# Shaping a nanobody against a Paraburkholderia blue copper protein

An arginine stands on a strand of the target, offering a positive charge beside a small hydrophobic patch of proline and valine. The target is a blue (type 1) copper domain-containing protein from Paraburkholderia, possibly a single domain of it, and the binder is a nanobody of 120 residues. All structures and effects described here are model predictions, untested by experiment.

Target sequence: MSLTLVPSTIPAGPVEFTITNESRALKHEFMILPWSSASTALPYDQKAQQVNEARLGDLQGVEDLNPRETVTARLVLKPGRYIAFCNEPGHYRDAMRATLVVNAVK

Starting nanobody: QVQLQESGGGLVQAGGSLRLSCAASGSLLSFRTVDWDRQAPGKQRELVATILSDGTTYYADSVKGRFTISRDNAKNTVYLQMNSLKPEDTAVYYCNAGPLDSRGLRVTYWGQGTQVTVSS

Predicted structure:
Amino acid sequence: MSLTLVPSTIPAGPVEFTITNESRALKHEFMILPWSSASTALPYDQKAQQVNEARLGDLQGVEDLNPRETVTARLVLKPGRYIAFCNEPGHYRDAMRATLVVNAVK
Amino acid sequence: QVQLQESGGGLVQAGGSLRLSCAASGSLLSFRTVDWDRQAPGKQRELVATILSDGTTYYADSVKGRFTISRDNAKNTVYLQMNSLKPEDTAVYYCNAGPLDSRGLRVTYWGQGTQVTVSS
Repeated sequence: MSLTLVPSTIPAGPVEFTITNESRALKHEFMILPWSSASTALPYDQKAQQVNEARLGDLQGVEDLNPRETVTARLVLKPGRYIAFCNEPGHYRDAMRATLVVNAVK
Repeated sequence: QVQLQESGGGLVQAGGSLRLSCAASGSLLSFRTVDWDRQAPGKQRELVATILSDGTTYYADSVKGRFTISRDNAKNTVYLQMNSLKPEDTAVYYCNAGPLDSRGLRVTYWGQGTQVTVSS
């Protein structure tokens, strides 16, 4: 199970994401927030098997991506490192996460 | 549902100016972003300018230094001041808004558009 960003480095500002759930069976989410450490795990709720979103700032995303669904979402991103993830139960721990680098615009 | 209405388009000679208005039927504070997009005949829709609820702005490279986006929360209106207009600025201009709800970003509110025509 994986989440892939193409490209994984972009300029800052308004960004239009095309997001596809390629699973034939599983619902997914696309959540993204600033996260300065590529190696730091997000706050995790063991009972819910989910990232604890109540402990996060600046979270944006698209919920309820049905199997094979493609959606378009427009986000505005400031420079920094970001983590994108699916917060369906168990999926964050099962490697549904990726890093996005957002560079300042000259 | 909140509705957006564009106005202020028209015919103008190259080098001229226009100010577009995007009037919201509700509070602008209910949006994270308000954008101006444009679409010329036979072209894909292009993002022109964005203003965030905190006043931060972004511009497409093709319009930087010529266009200014601004907002008036008391009038629930977003403006696009277009100066030094060029024939390639000819398009239908749309305003759109992104919801404040961070988990529902796929929902976008669009206006009907206003035509801008720049003659040489």

Residues are numbered sequentially along each chain, not by an antibody scheme. In the starting model, the binder's Asp35 and Asp37 form salt bridges with that arginine, the target's Arg74. The binder's Leu47, Thr50, Leu52 and Tyr58 cover the target's Pro14 and Val76. CDR3 hydrogen-bonds to the backbone of the target's Gly61 and extends the binder's Arg103 toward the target's Glu29, Glu53 and Glu63.

Each step makes one or more substitutions in the reference, meaning the best design so far, and is judged against it.

## 1. Asp54 to Trp

Replacing Asp54 in CDR2 with Trp is expected to reduce affinity greatly. The aspartate only grazes the target's Lys78, yet the variant cannot be placed reliably on the target. A bulky, neutral ring may be a poor substitute for a small acid near a lysine, although so faint a contact hardly explains the size of the loss.

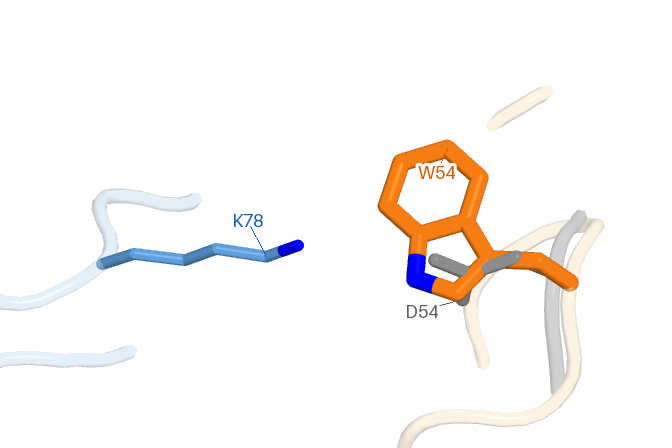
Asp54 to Trp near the target's Lys78, overlaid on the reference pose, with the old side chain gray, the new one orange and target residues blue. Only one of the repeated predictions is pictured each time, with dashes for its possible hydrogen bonds; the text goes by what most predictions agree on, which may be fewer bonds.

## 2. Arg32 to Ser

For Arg32 to Ser in CDR1, the predicted effect is negative. The arginine lightly brushes the target's Gln60, and with serine the binding mode becomes uncertain. Serine has neither the reach nor the charge of arginine, and either could matter. The reference is unchanged.

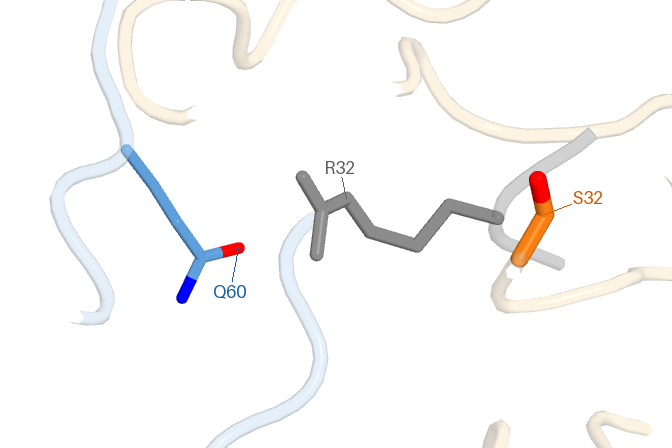
Arg32 to Ser, with the target's Gln60.

## 3. Tyr58 to Glu, Ser102 to Arg and Arg103 to Lys

With Tyr58 to Glu, Ser102 to Arg and Arg103 to Lys together, the nanobody is predicted to bind far more weakly. No dependable arrangement of the complex emerges. In the reference, the binder's Tyr58 covers the target's Gly13, Pro14 and Val76, Ser102 hydrogen-bonds to the backbone of the target's Leu59 and Gly61, and Arg103 pairs with the glutamate cluster. Each substitution disturbs a working position, so the loss cannot be assigned to any one.

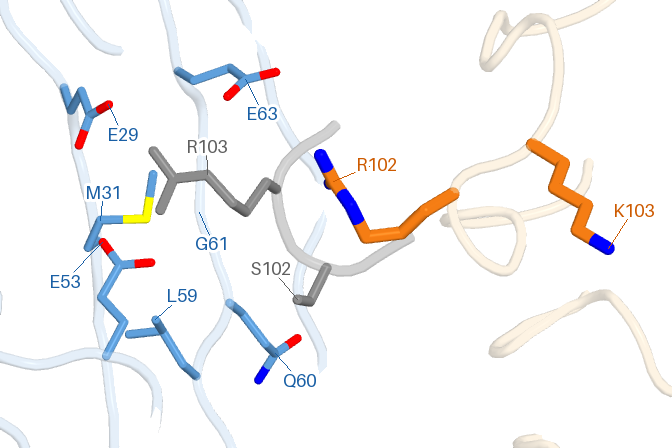
Ser102 to Arg and Arg103 to Lys, overlaid on the reference pose, with target residues including Glu29, Glu53, Leu59, Gly61 and Glu63.

## 4. Gly98 to Arg

Gly98 to Arg in CDR3 is expected to enhance affinity greatly. The glycine makes no lasting contact, whereas the arginine lies against the target's Arg74. Like charges in proximity look unfavorable, but arginines can stack, and the binder's Asp35 and Asp37 may offset the repulsion.

The surroundings also shift. The binder's Thr33 and Thr50 now touch the target's Val76, and its Leu47 reaches the target's Arg74, while its Arg45 no longer sits close to that positive charge. The gain plausibly reflects a better-seated interface as a whole. This variant becomes the reference.

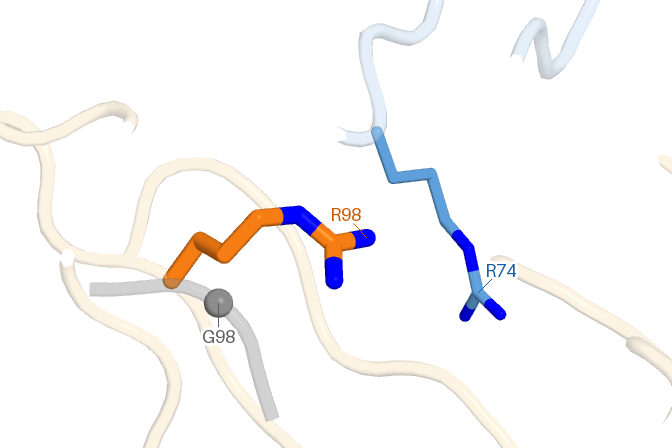
Gly98 to Arg, with the target's Arg74.

## 5. Tyr58 to Lys

Tyr58 to Lys in CDR2 is predicted to be strongly deleterious. The tyrosine ring lies across the target's Gly13, Pro14 and Val76, and the lysine variant has no well-defined placement. A flat ring suits this shallow, nonpolar surface, which a flexible, charged chain probably covers poorly.

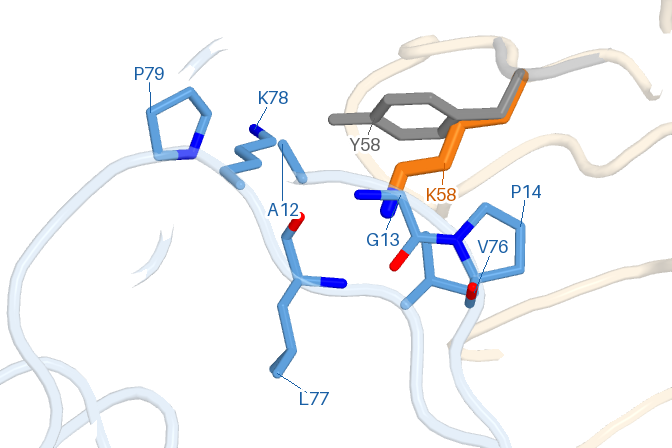
Tyr58 to Lys, overlaid on the reference pose, with target residues including Gly13, Pro14, Val76 and Lys78.

## 6. Arg32 to Met

Changing Arg32 to Met is expected to give a much weaker binder. In the current reference, this arginine forms a salt bridge with the target's Asp58, hydrogen-bonds to the backbone of Leu59 and rests against Gln60. With methionine, the model finds no convincing complex. Methionine keeps much of the length that serine lacks, so the two results suggest that the charged, hydrogen-bonding tip is what counts.

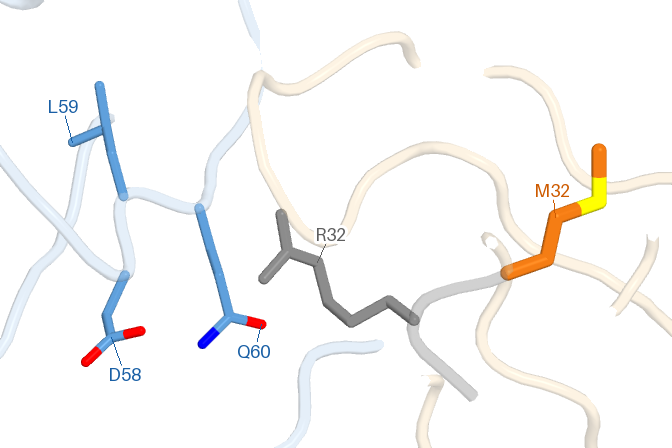
Arg32 to Met, with the target's Asp58, Leu59 and Gln60.

## 7. Ser102 to Thr

The predicted effect of Ser102 to Thr in CDR3 is positive. Both residues touch the target's Leu59 and share a backbone hydrogen bond with its Gly61. The differences lie elsewhere: the binder's Gly104 gains a backbone hydrogen bond with the target's Gly61, and the binder's Arg32 gains a hydrogen bond to the target's Gln60. Threonine's branched side chain restricts the backbone and may steady the loop. The substitution is carried forward.

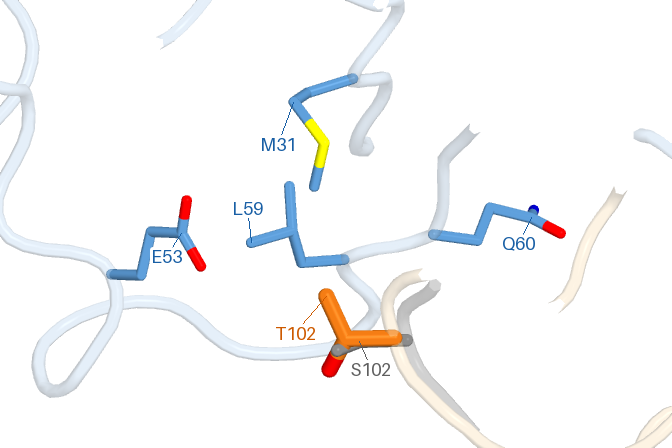
Ser102 to Thr, with the target's Met31, Glu53, Leu59 and Gln60.

## 8. Thr56 to Met, Tyr58 to Trp and Leu105 to Asn

Combining Thr56 to Met, Tyr58 to Trp and Leu105 to Asn is expected to reduce affinity sharply. Methionine preserves the contact with the target's Lys78, but tryptophan keeps only Pro14 of the patch that tyrosine covers.

The binder's Leu105 nestles among the target's Gln60, Gly61, Val62 and Leu75. Asparagine touches only Gly61, and the backbone hydrogen bonds to it from binder positions 104 and 105 disappear. Poorer nonpolar coverage at both 58 and 105 is a likely cause, though their shares cannot be separated.

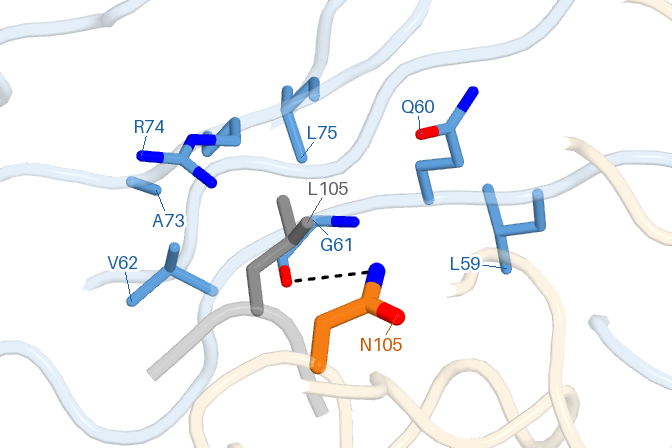
Leu105 to Asn, with target residues including Gln60, Gly61, Val62 and Leu75.

## 9. Gly104 to Asp

Gly104 to Asp in CDR3 is predicted to be neutral. The aspartate gives up glycine's backbone hydrogen bond and only skims the target's Gly61. The binder's Arg103 takes up such a bond instead, and its Leu105 reaches the target's Ala73, while its Thr33, Thr50 and Thr56 lose contacts with the target's Val76 or Lys78. Gains and losses appear to cancel, and the reference keeps glycine.

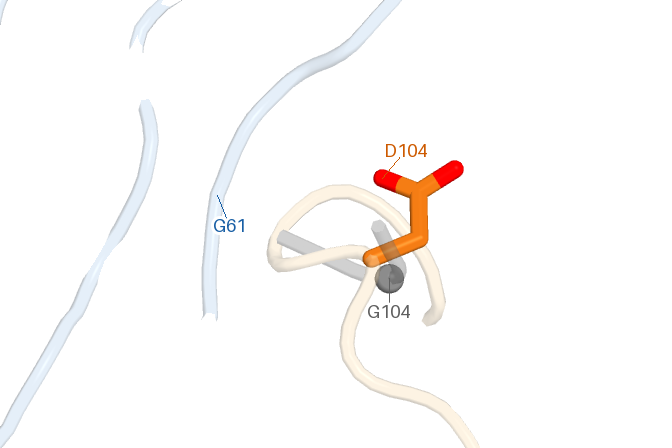
Gly104 to Asp, with the target's Gly61.

## 10. Asp54 to Thr

With Asp54 to Thr, the nanobody is predicted to bind much more weakly. The aspartate now forms a salt bridge with the target's Lys78, and without it the docking is unresolved. Since small threonine fares badly just as large tryptophan does, the missing negative charge is a better explanation than size.

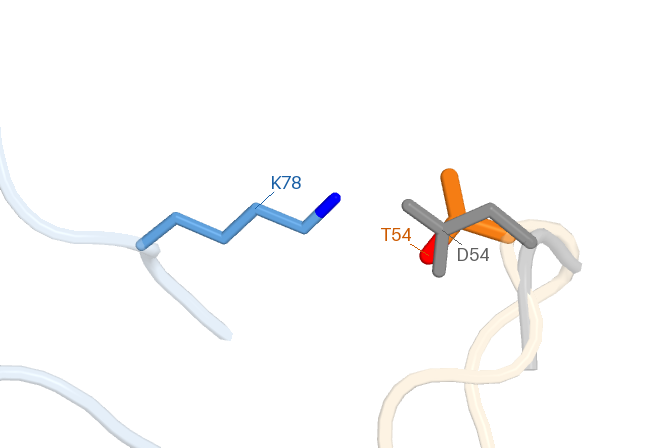
Asp54 to Thr, overlaid on the reference pose, with the target's Lys78.

## 11. Ser53 to Thr

Ser53 to Thr in CDR2 is expected to leave affinity essentially unchanged. Neither residue has a persistent contact with the target. The backbone hydrogen bond between the binder's Gly104 and the target's Gly61 is lost, at no evident cost. The reference stands.

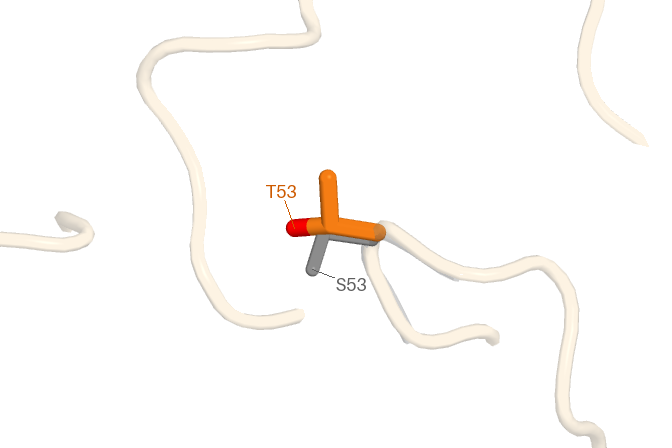
Ser53 to Thr, with no target residue near enough to be drawn.

## 12. Thr33 to Phe, Thr56 to Ile and Gly104 to Asp

The variant carrying Thr33 to Phe, Thr56 to Ile and Gly104 to Asp is expected to be a stronger binder. Where Thr33 touches the target's Val76, phenylalanine spans both Val76 and Arg74, and an aromatic ring suits valine and arginine alike. The binder's Ile56 and Asp104 have only marginal contact with the target's Lys78 and Gly61, respectively.

The binder's Arg98 leaves the target's Arg74 and hydrogen-bonds to its Gln60, removing the like-charge pairing. Phe33 is a plausible contributor, especially as Asp104 alone is predicted to be neutral, but the gain belongs to the combination. All three substitutions enter the reference.

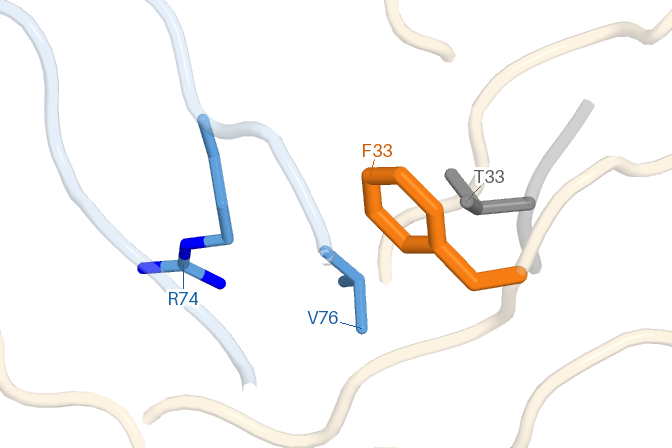
Thr33 to Phe, with the target's Arg74 and Val76.

## 13. Leu52 to Ala

For Leu52 to Ala in CDR2, the predicted effect is negligible. Alanine loses most of leucine's contact with the target's Val76. Meanwhile, the binder's Phe33 reaches the target's Leu75, and its Arg98 hydrogen-bonds to the backbone of the target's Arg74. With the binder's Phe33 also covering that valine, leucine seems dispensable, though the reference retains it.

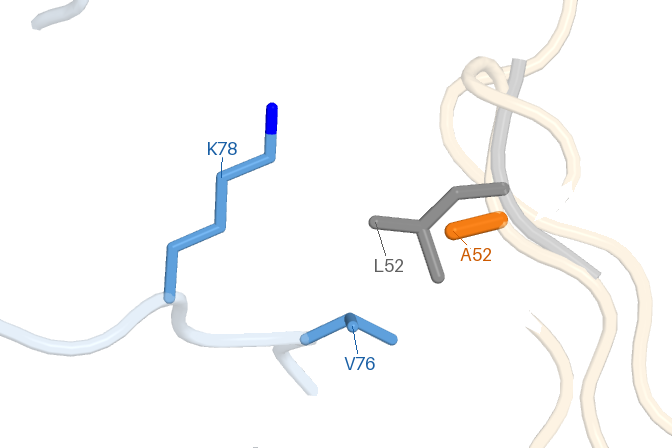
Leu52 to Ala, with the target's Val76 and Lys78.

## 14. Tyr58 to Phe

Tyr58 to Phe is predicted to be neutral. Phenylalanine still covers the target's Gly13, Pro14 and Val76, losing only Ala12. Set beside the lysine result, this suggests that the ring does the work and the hydroxyl adds little. Tyrosine stays in the reference.

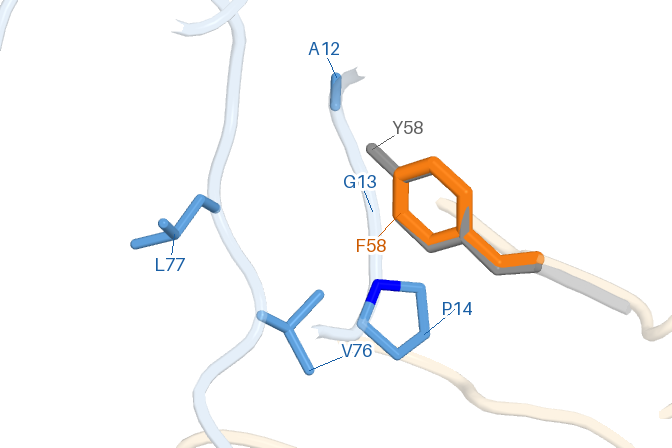
Tyr58 to Phe, with the target's Ala12, Gly13, Pro14, Val76 and Leu77.

## 15. Phe33 to Glu

Phe33 to Glu in CDR1 is expected to cause a large drop in affinity. An acid near the target's Arg74 might seem attractive, but the glutamate forms no salt bridge and scarcely reaches Arg74 or Val76. The binder's Asp35 and Leu47 also lose their packing against the target's Arg74, and the binder's Arg98 returns to its side. The position apparently needs nonpolar surface, and another acid near the binder's Asp35 may be unwelcome.

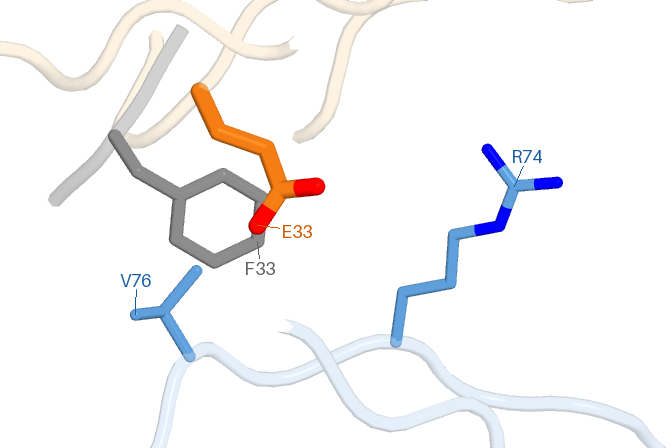
Phe33 to Glu, with the target's Arg74 and Val76.

## 16. Arg32 to Glu, Asp104 to His and Leu105 to Thr

Together, Arg32 to Glu, Asp104 to His and Leu105 to Thr are predicted to be highly deleterious. Glutamate loses arginine's contact with the target's Gln60. Threonine keeps the backbone hydrogen bond to the target's Gly61 but gives up all of leucine's packing, including that against the target's Val62, Ala73 and Leu75.

Histidine does gain contacts, touching the target's Met31 and Glu63 and hydrogen-bonding to its Glu53. Any benefit is presumably outweighed by the losses at binder positions 32 and 105, although no substitution is isolated here.

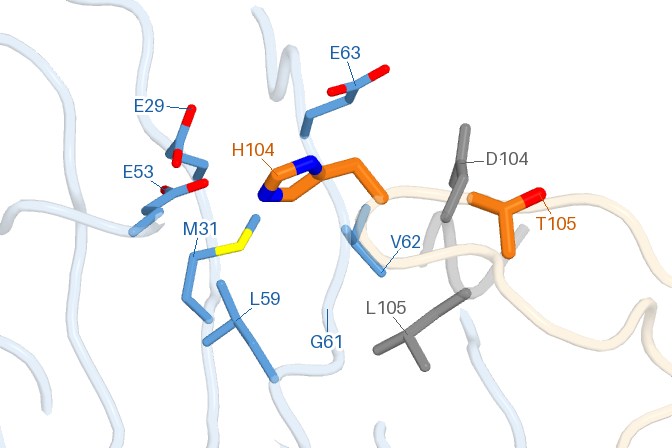
Asp104 to His and Leu105 to Thr, with target residues including Met31, Glu53, Gly61, Val62 and Glu63.

## 17. Arg103 to His

With Arg103 to His in CDR3, the nanobody is predicted to bind more weakly. Histidine preserves the contact with the target's Leu59 and the backbone hydrogen bond to its Gly61. However, salt bridges with the target's Glu53 and Glu63 give way to a hydrogen bond with Glu63. A shorter, mostly uncharged side chain probably serves this acidic patch less well.

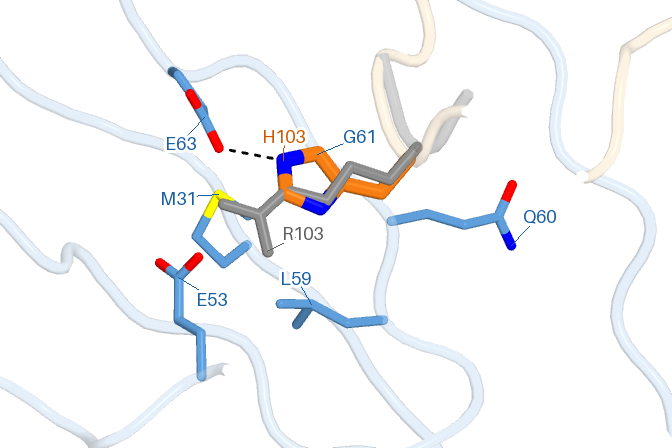
Arg103 to His, with target residues including Glu53, Leu59, Gln60, Gly61 and Glu63.

## What the target asks of a binder

The best design is the reference from step 12, carrying Thr33 to Phe, Thr56 to Ile, Gly98 to Arg, Ser102 to Thr and Gly104 to Asp. Its interface is modelled with confidence, and it is predicted to bind far more tightly than the starting nanobody.

Final nanobody: QVQLQESGGGLVQAGGSLRLSCAASGSLLSFRFVDWDRQAPGKQRELVATILSDGITYYADSVKGRFTISRDNAKNTVYLQMNSLKPEDTAVYYCNARPLDTRDLRVTYWGQGTQVTVSS

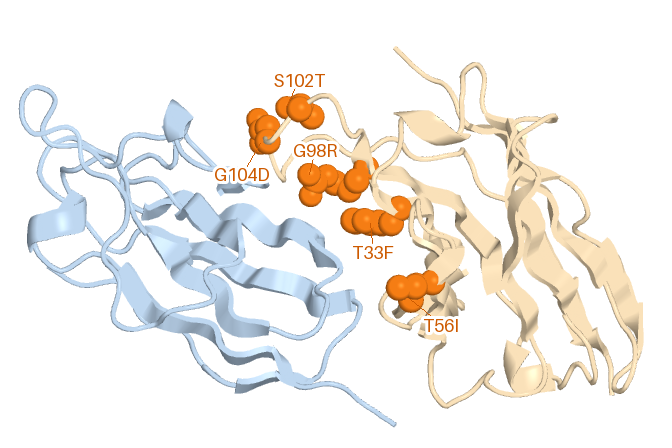
The final complex, with the target pale blue, the binder pale orange and side chains that differ from the start shown as orange spheres.

The predictions favor nonpolar coverage of the target's Pro14 and Val76, with Tyr or Phe at binder position 58 and Phe at 33, where the ring also meets the target's Arg74. Leucine at binder position 105 fits against the target's Val62, Ala73 and Leu75, although its replacements appear only in combinations. Threonine at 102 is preferred to serine, in a CDR3 that pairs with the backbone of the target's Gly61.

Around this core, the predictions favor well-placed charges: the binder's Asp54 opposite the target's Lys78, Arg103 opposite the target's Glu53 and Glu63, and Arg32 and Arg98 near the target's Gln60. The binder's Asp35 and Asp37 pair with the target's Arg74, but are never varied.

Binder positions 52, 53 and 104 tolerate the single substitutions tried. The changes to avoid, according to the models, are a charged side chain at 33 or 58, removal of the charge at 32, 54 or 103, and probably a small polar residue at 105.